Mutating an antibody Fv against the exodeoxyribonuclease 7 small subunit

The starting design is an antibody Fv that lies across a mostly helical surface of the exodeoxyribonuclease 7 small subunit from Planococcaceae. All structures here are predicted, and each effect reflects a model's assessment of the interface rather than a measurement.

Target: MANEKQTFQTSINELEEIVQVLETGEVPLEDAIEMYKKGMKLSKFCHDQLTKAEEQLVSIMDDSGKEKPFEPTGEEGNKQ

Starting design: VH: QITLKESGPTLVKPTQTLTLTCTFSGFSDDKPADLPSWIRQPPGKALEWLASILPADFKRYNPSLKSRLTVTKDTSKNQVVLTMTNMDPVDTATYYCAREKQGAFDYWGQGTLVTVSS VL: DIQMTQSPSSLSTSVGDRVTITCRASQDIGYDLAWYQQKPGKAPKLLIYDASTLASGVASRFSGSGSGTDFTFTISSLQPEDVATYFCQQALFSPVTFGQGTKLEIK

Predicted starting complex, target first:
Amino acid sequence: MANEKQTFQTSINELEEIVQVLETGEVPLEDAIEMYKKGMKLSKFCHDQLTKAEEQLVSIMDDSGKEKPFEPTGEEGNKQ
Amino acid sequence: QITLKESGPTLVKPTQTLTLTCTFSGFSDDKPADLPSWIRQPPGKALEWLASILPADFKRYNPSLKSRLTVTKDTSKNQVVLTMTNMDPVDTATYYCAREKQGAFDYWGQGTLVTVSS
Amino acid sequence: DIQMTQSPSSLSTSVGDRVTITCRASQDIGYDLAWYQQKPGKAPKLLIYDASTLASGVASRFSGSGSGTDFTFTISSLQPEDVATYFCQQALFSPVTFGQGTKLEIK
Repeated sequence: MANEKQTFQTSINELEEIVQVLETGEVPLEDAIEMYKKGMKLSKFCHDQLTKAEEQLVSIMDDSGKEKPFEPTGEEGNKQ
Repeated sequence: QITLKESGPTLVKPTQTLTLTCTFSGFSDDKPADLPSWIRQPPGKALEWLASILPADFKRYNPSLKSRLTVTKDTSKNQVVLTMTNMDPVDTATYYCAREKQGAFDYWGQGTLVTVSS
Repeated sequence: DIQMTQSPSSLSTSVGDRVTITCRASQDIGYDLAWYQQKPGKAPKLLIYDASTLASGVASRFSGSGSGTDFTFTISSLQPEDVATYFCQQALFSPVTFGQGTKLEIK
């Protein structure tokens, strides 16, 4: 099974390439439309991957951030 | 009518550089930026994409082989040239040029078998 | 790289039979899948692209379906000229990758 982190990096690299090619203004319209469509698919993939990573980070912070209710000074334990 | 034909040496010694030429014709006037891609197939194994030329002369290479590959075009001759350095017996394969359209390869050359051996 | 795994690796069946070949992608590739036929000593021939769209001039007995990671290629009624190796290809992620192939023979 391919590593999703590796696929994310190669997709970002391809998105950068697509943008560079389109920015030249030298691409025939039909080819530019197809490149744009692929760029949108890759952008959605990358966005979904970042959303999953954010959800995982929030879940990790929730677990490690489970602290007793804050207590007034003198009993200071966790500050988070 | 779309035609593609690969040409070049059929026997190469280890460490030598392979140069293959794809001569093509019949590509639409409406799509002058369409250029053939290079794909190889070791005997009895899966096809492996090698390189493509994008619009505005940008190049894409298979990352596993990028350091060994160069693809160039000569539009005056309707040719795309692949150069692959430091050939090894594992590079023995049939080399194809093919037209890519929307991610699929709809027209292929007949292929040329390149054997790498002492 | 996206791995494309075909099943079965080989298949022997009779003229007139329905043939089904599957292709699994290691990641979701949407509909960006093509099927090819390759006869010995010949270049591949595109049969299907976008998972289910028949290429021009391809017989209607060939069909494809699926999306995401699981795809199916079907020959509705096997003909003698269909003896070949069949393989899938994904086009969404770089590098473009191909399945290892399914060798189809007639009993």

Numbering is sequential along each chain, with no antibody scheme. Binder residues are marked heavy or light, and unmarked residues belong to the target.

The heavy chain covers an acidic region, where heavy R60 pairs with E14 and E17, and heavy K31 and heavy K101 with E30. The light chain meets a basic and hydrophobic patch: light D32 forms a salt bridge with K41, while light L92 and light F93 between them cover L42 and F45. This design is the first running best.

1. Heavy K101I and light L92F replace a lysine paired with E30 and a leucine resting against K41 and L42. The variant is predicted to impair binding and is dropped. The isoleucine finds no stable partner, and although the phenylalanine reaches K38, K41, L42 and F45, light F93 loses L42. The ring may crowd its neighbour, but the two mutations cannot be judged separately.

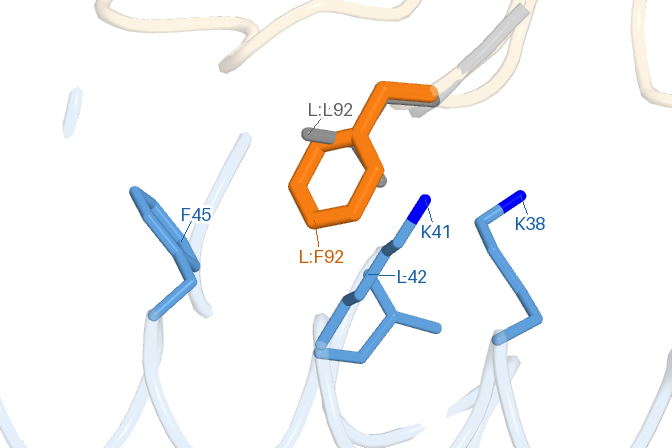
Light L92F beside target K38, K41, L42 and F45, with the old side chain gray, the new one orange and target residues blue. In every panel, a dashed line is a polar contact in that particular model; the text goes by what most predictions agree on, which may be fewer bonds.

2. Heavy F58L changes a ring that lies against Q20 and V21. The modelled interface is about as good as before, so the starting design stays. Leucine settles against E17, and heavy A33 gains a backbone hydrogen bond to D31 as heavy K31 loses its salt bridge. Gains and losses plausibly cancel.

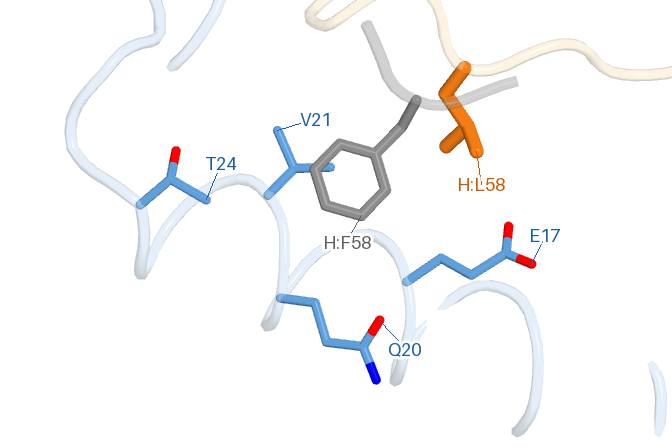
Heavy F58L with target E17, Q20, V21 and T24.

3. Heavy Q102K and light D32R alter a glutamine touching E34 and the aspartate paired with K41. The modelled interface deteriorates, and neither is kept. The Fv docks differently, with both new side chains at E26. Placing a positive charge opposite K41 probably disfavours the original arrangement, though the lysine may contribute.

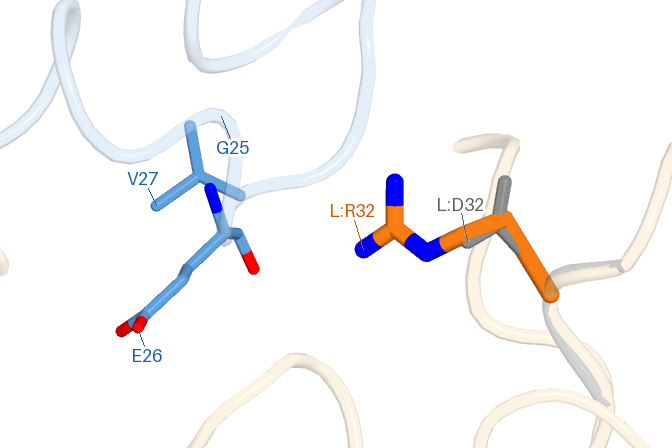
Light D32R near target G25, E26 and V27, with the old binder laid onto the new pose.

4. Heavy K31E+Q102V comes with light G30L+D32S. The old heavy residues contact E30 and E34 respectively, the glycine has no regular partner, and the aspartate pairs with K41. This combination is predicted to impair binding and is set aside. Valine still meets E34 and leucine reaches K41, but glutamate only grazes P28, and serine offers K41 a neutral hydrogen bond. Losing the original salt bridges may outweigh a new one between heavy K101 and D31.

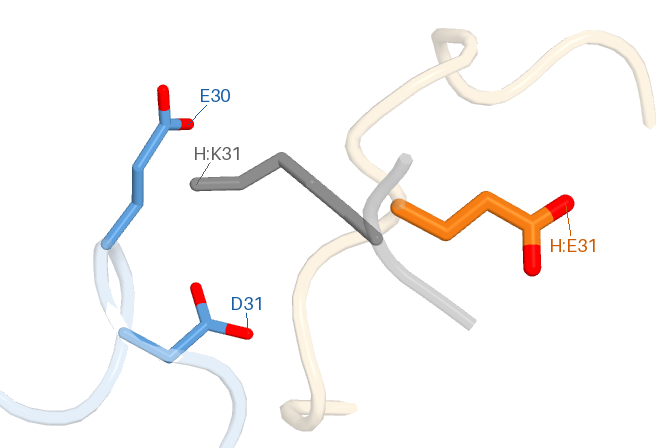
Heavy K31E with target E30 and D31.

5. Heavy A33T+R60L is combined with light L92I+F93S. Beforehand, the alanine skims D31, the arginine pairs with E14 and E17, and the light pair covers T7, K41, L42 and F45. The modelled interface deteriorates sharply, leaving the running best unchanged. The Fv cannot be placed reliably, so there are no new contacts to read. Removing a charge anchor and an aromatic contact together is a likely cause.

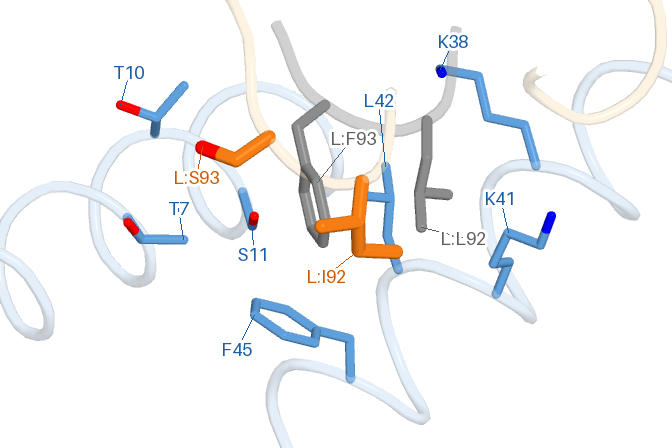
Light L92I+F93S with target T7, K41, L42, F45 and nearby residues.

6. In heavy D34N+R60K with light Q27I+S94K, the old aspartate sits near D31, the arginine bridges E14 and E17, the glutamine contacts E4 and T7, and the serine brushes T10 and E14. Predicted binding hardly changes, and the set is not adopted. Heavy K60 retains E17, light I27 meets T7 and F45, and the other two make little contact. Relief of repulsion at D31 may offset the lost salt bridges to E14 and from heavy K31 to E30.

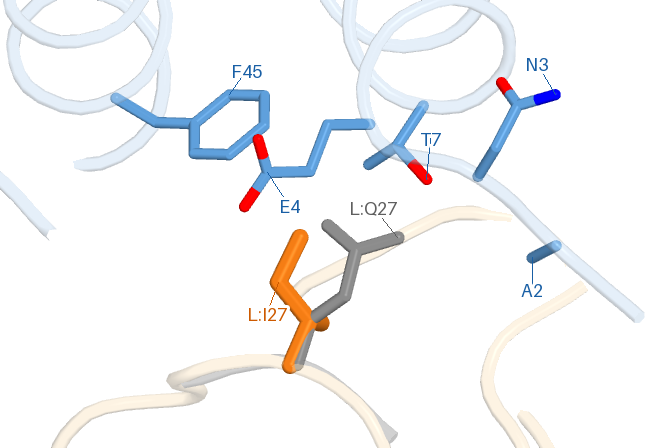
Light Q27I with target N3, E4, T7 and F45.

7. Heavy D30A+D34N+Q102H is joined by light G30L. Heavy D30 and light G30 have no consistent contacts, heavy D34 lies near D31, and heavy Q102 rests on E34. The variant is predicted to improve binding and becomes the running best. Light L30 now lies against K41, the histidine only skims E34, and the alanine and asparagine remain unengaged. Less negative charge facing an acidic surface and extra packing on K41 are both plausible reasons, though neither is isolated.

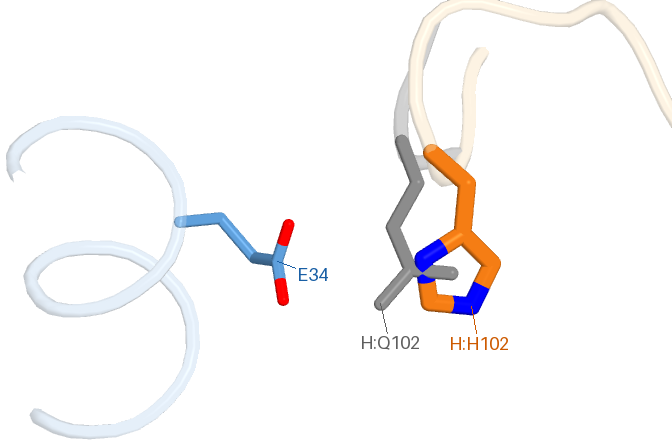
Heavy Q102H beside target E34.

8. Light S94Y replaces the serine at the fringe of T10 and E14. The modelled interface improves, and the tyrosine is carried forward. It makes only glancing contact with E14 and K38, which does not explain the gain. A shift in seating might: heavy S28 gains a hydrogen bond to E30 and heavy D29 meets P28, while the second heavy-chain binding loop gives up some packing.

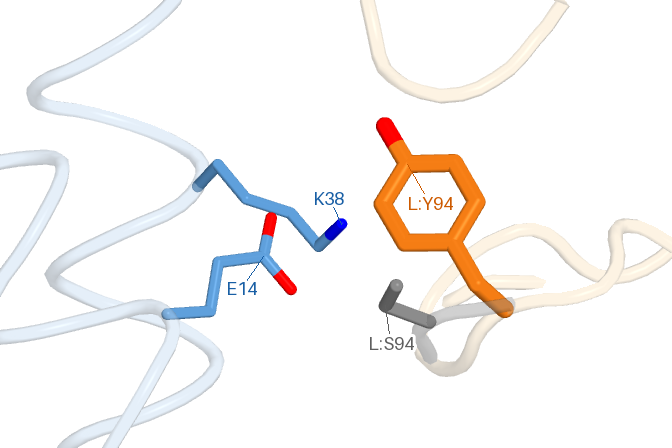
Light S94Y with target E14 and K38.

9. Heavy A56G+G103Q changes an alanine that by now rests on V21 and a glycine without a steady partner. Together they are predicted to improve binding, and both join the running best. Heavy G56 scarcely reaches V21, whereas heavy Q103 lies along K38 and K41 and hydrogen bonds to K41. Glutamine suits lysines because it can pack against their stems and accept a bond from their tips. That may explain the gain, although it is not tested alone.

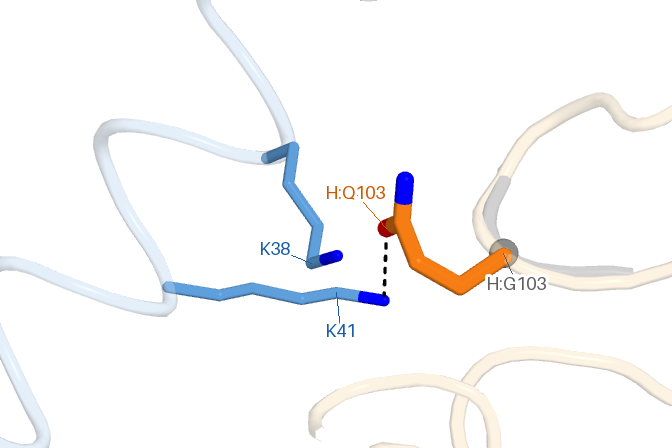
Heavy G103Q with target K38 and K41.

10. Heavy A33Y+F58I accompanies light L30M+Y31N. The alanine contacts D31, the phenylalanine E17 and V21, the leucine K41, K44 and F45, and the tyrosine K41. Here the modelled interface deteriorates, and the variant is discarded. Heavy Y33 reaches E26, V27 and P28, but heavy S28 and heavy D29 lose their contacts. Isoleucine lets go of V21 and both light residues retreat from K41, so the cost may be spread over several sites.

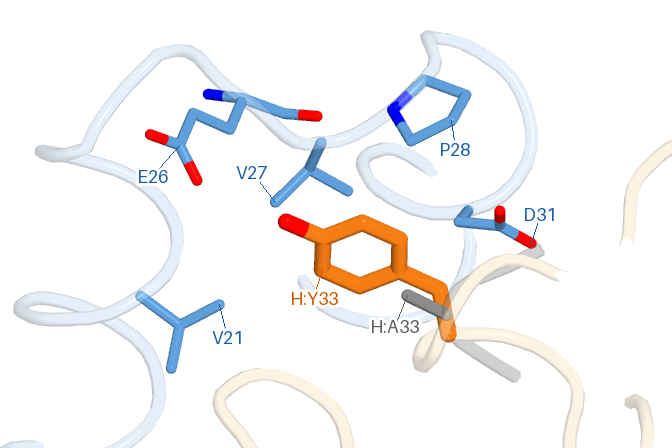
Heavy A33Y with target V21, E26, V27, P28 and D31.

11. Light A91K alters a residue whose backbone hydrogen bonds to K38. Predicted binding stays about level, so alanine remains. The bond survives even with the new positive charge near K38, presumably because it does not depend on the side chain.

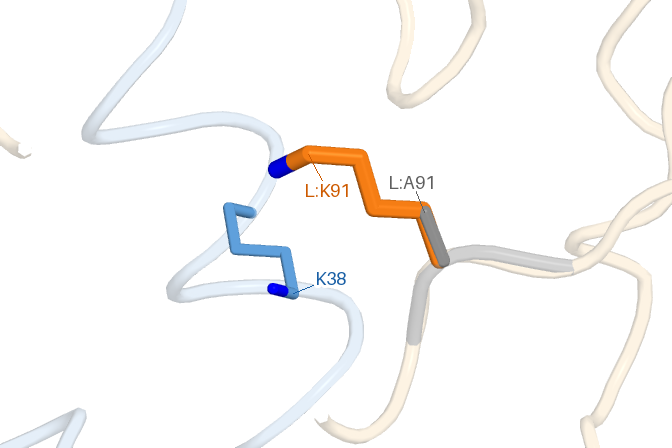
Light A91K beside target K38.

12. Heavy D29L+F58I is paired with light D32A+A91S. Heavy D29 rests on P28 near E30 and D31, heavy F58 covers E17 and V21, light D32 pairs with K41, and light A91 bonds to K38. The set is predicted to impair binding severely and is rejected. Serine preserves the backbone bond, but leucine disengages, isoleucine holds only E17, and alanine hardly reaches K41. Heavy S28 and heavy K101 also lose E30. Weakening both ends of the interface at once probably explains the size of the drop.

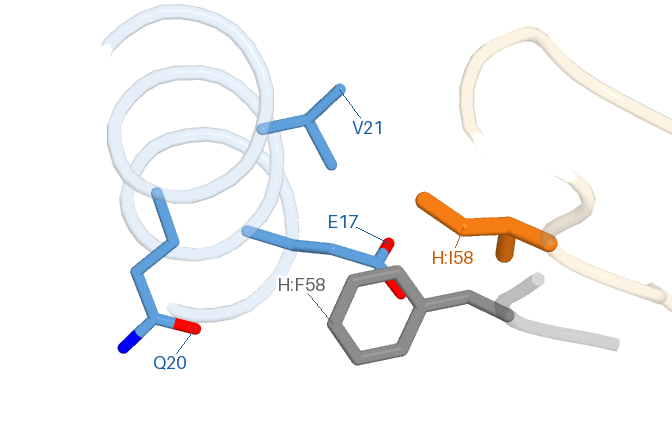
Heavy F58I with target E17, Q20 and V21.

13. Heavy K101E reverses the charge of a lysine that pairs with E30 and leans on E34. The modelled interface holds roughly steady, and the running best keeps its lysine. Glutamate still lies against E34 despite their like charges. The lost salt bridge apparently contributes little, as is common for ion pairs exposed to water.

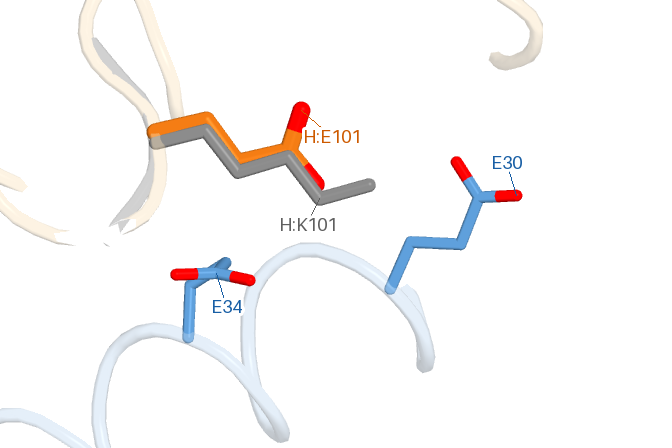
Heavy K101E with target E30 and E34.

14. Heavy D29Y and light L92Y replace the aspartate on P28 and the leucine that touches K41 and L42 and bonds through its backbone to K38. The modelled interface deteriorates greatly, so neither is retained. Heavy Y29 has no lasting contact. Light Y92 engages K41 and F45 but gives up K38 and L42, while heavy Q103 loses its packing on K41 and light L30 loses F45. The ring may displace its neighbours, though losing P28 could matter as much.

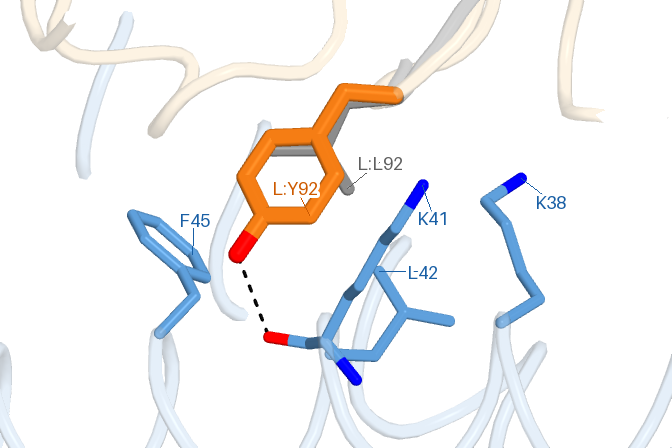
Light L92Y with target K38, K41, L42 and F45.

15. Light L30V+F93W changes the leucine spanning K41, K44 and F45 and the phenylalanine against T7 and F45. The pair is predicted to impair binding and goes no further. Tryptophan keeps the same partners and light D28 gains F45, but valine misses K41 and heavy Q103 no longer packs there. Poorer enclosure of K41 is a reasonable explanation.

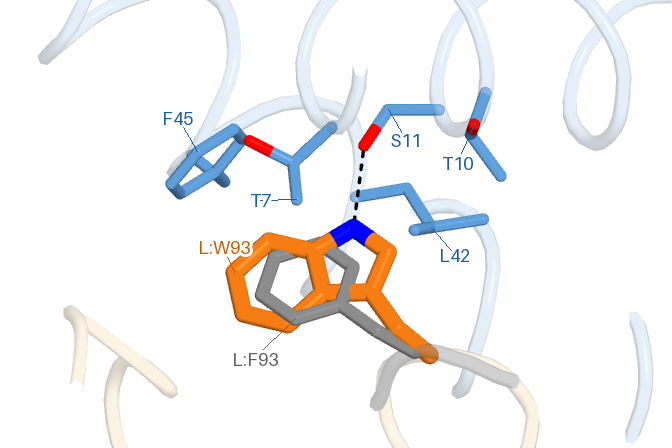
Light F93W with target T7, T10, S11, L42 and F45.

16. Heavy D29Y+N34S comes with light D32I+D50Y. Heavy D29 touches P28, heavy N34 grazes D31, and both light aspartates form salt bridges with K41. These mutations are predicted to impair binding drastically, and the running best stands. No dependable placement emerges, so the new contacts are unknown. Removing both acidic partners of K41 is a plausible cause, alongside the change at heavy D29.

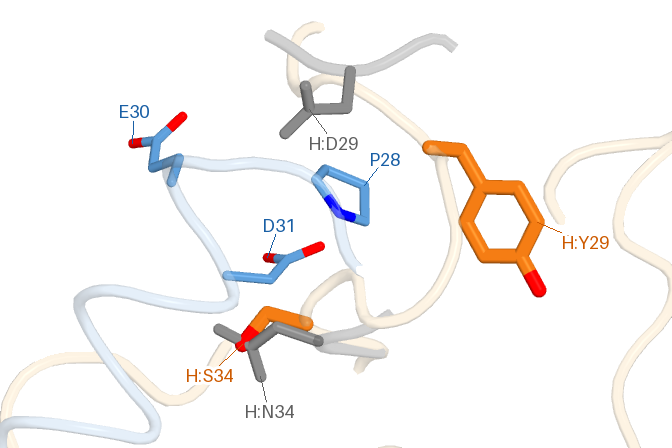
Heavy D29Y+N34S near target P28, E30 and D31, with the variant laid onto the earlier design's pose.

The overall best is variant 9, which carries heavy D30A+D34N+A56G+Q102H+G103Q and light G30L+S94Y. Its interface is modelled with confidence, and these mutations together are predicted to improve binding greatly over the start.

Final design: VH: QITLKESGPTLVKPTQTLTLTCTFSGFSDAKPANLPSWIRQPPGKALEWLASILPGDFKRYNPSLKSRLTVTKDTSKNQVVLTMTNMDPVDTATYYCAREKHQAFDYWGQGTLVTVSS VL: DIQMTQSPSSLSTSVGDRVTITCRASQDILYDLAWYQQKPGKAPKLLIYDASTLASGVASRFSGSGSGTDFTFTISSLQPEDVATYFCQQALFYPVTFGQGTKLEIK

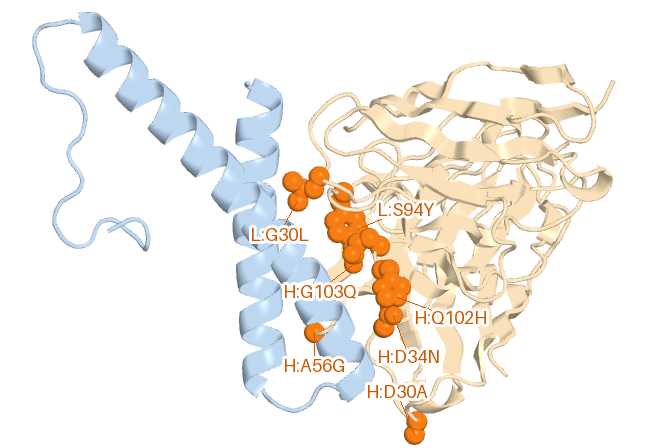
The whole final complex, with the target pale blue, the binder pale orange and side chains that differ from the start as orange spheres.

Above all, the predictions favor a binder that surrounds target K41. That means acidic side chains at light 32 and light 50, packing from light L30 and light Y31, and a hydrogen-bonding glutamine at heavy 103. Next to these, they favor leucine at light 92 and phenylalanine at light 93 over L42 and F45. On the acidic side, the preferred design has a positive residue at heavy 60 for E17, a hydrophobic one at heavy 58, neutral residues at heavy 30 and heavy 34, and heavy D29 against P28. Tyrosine at light 94 also helps, apparently indirectly.

The predictions argue against replacing light D32, putting an aromatic ring at light 92, or putting a bulky hydrophobic residue at heavy 29, although all of that evidence comes from combined mutations. Charge matching alone is an unreliable guide: heavy 101 tolerates a reversal, and light 91 accepts a lysine beside K38.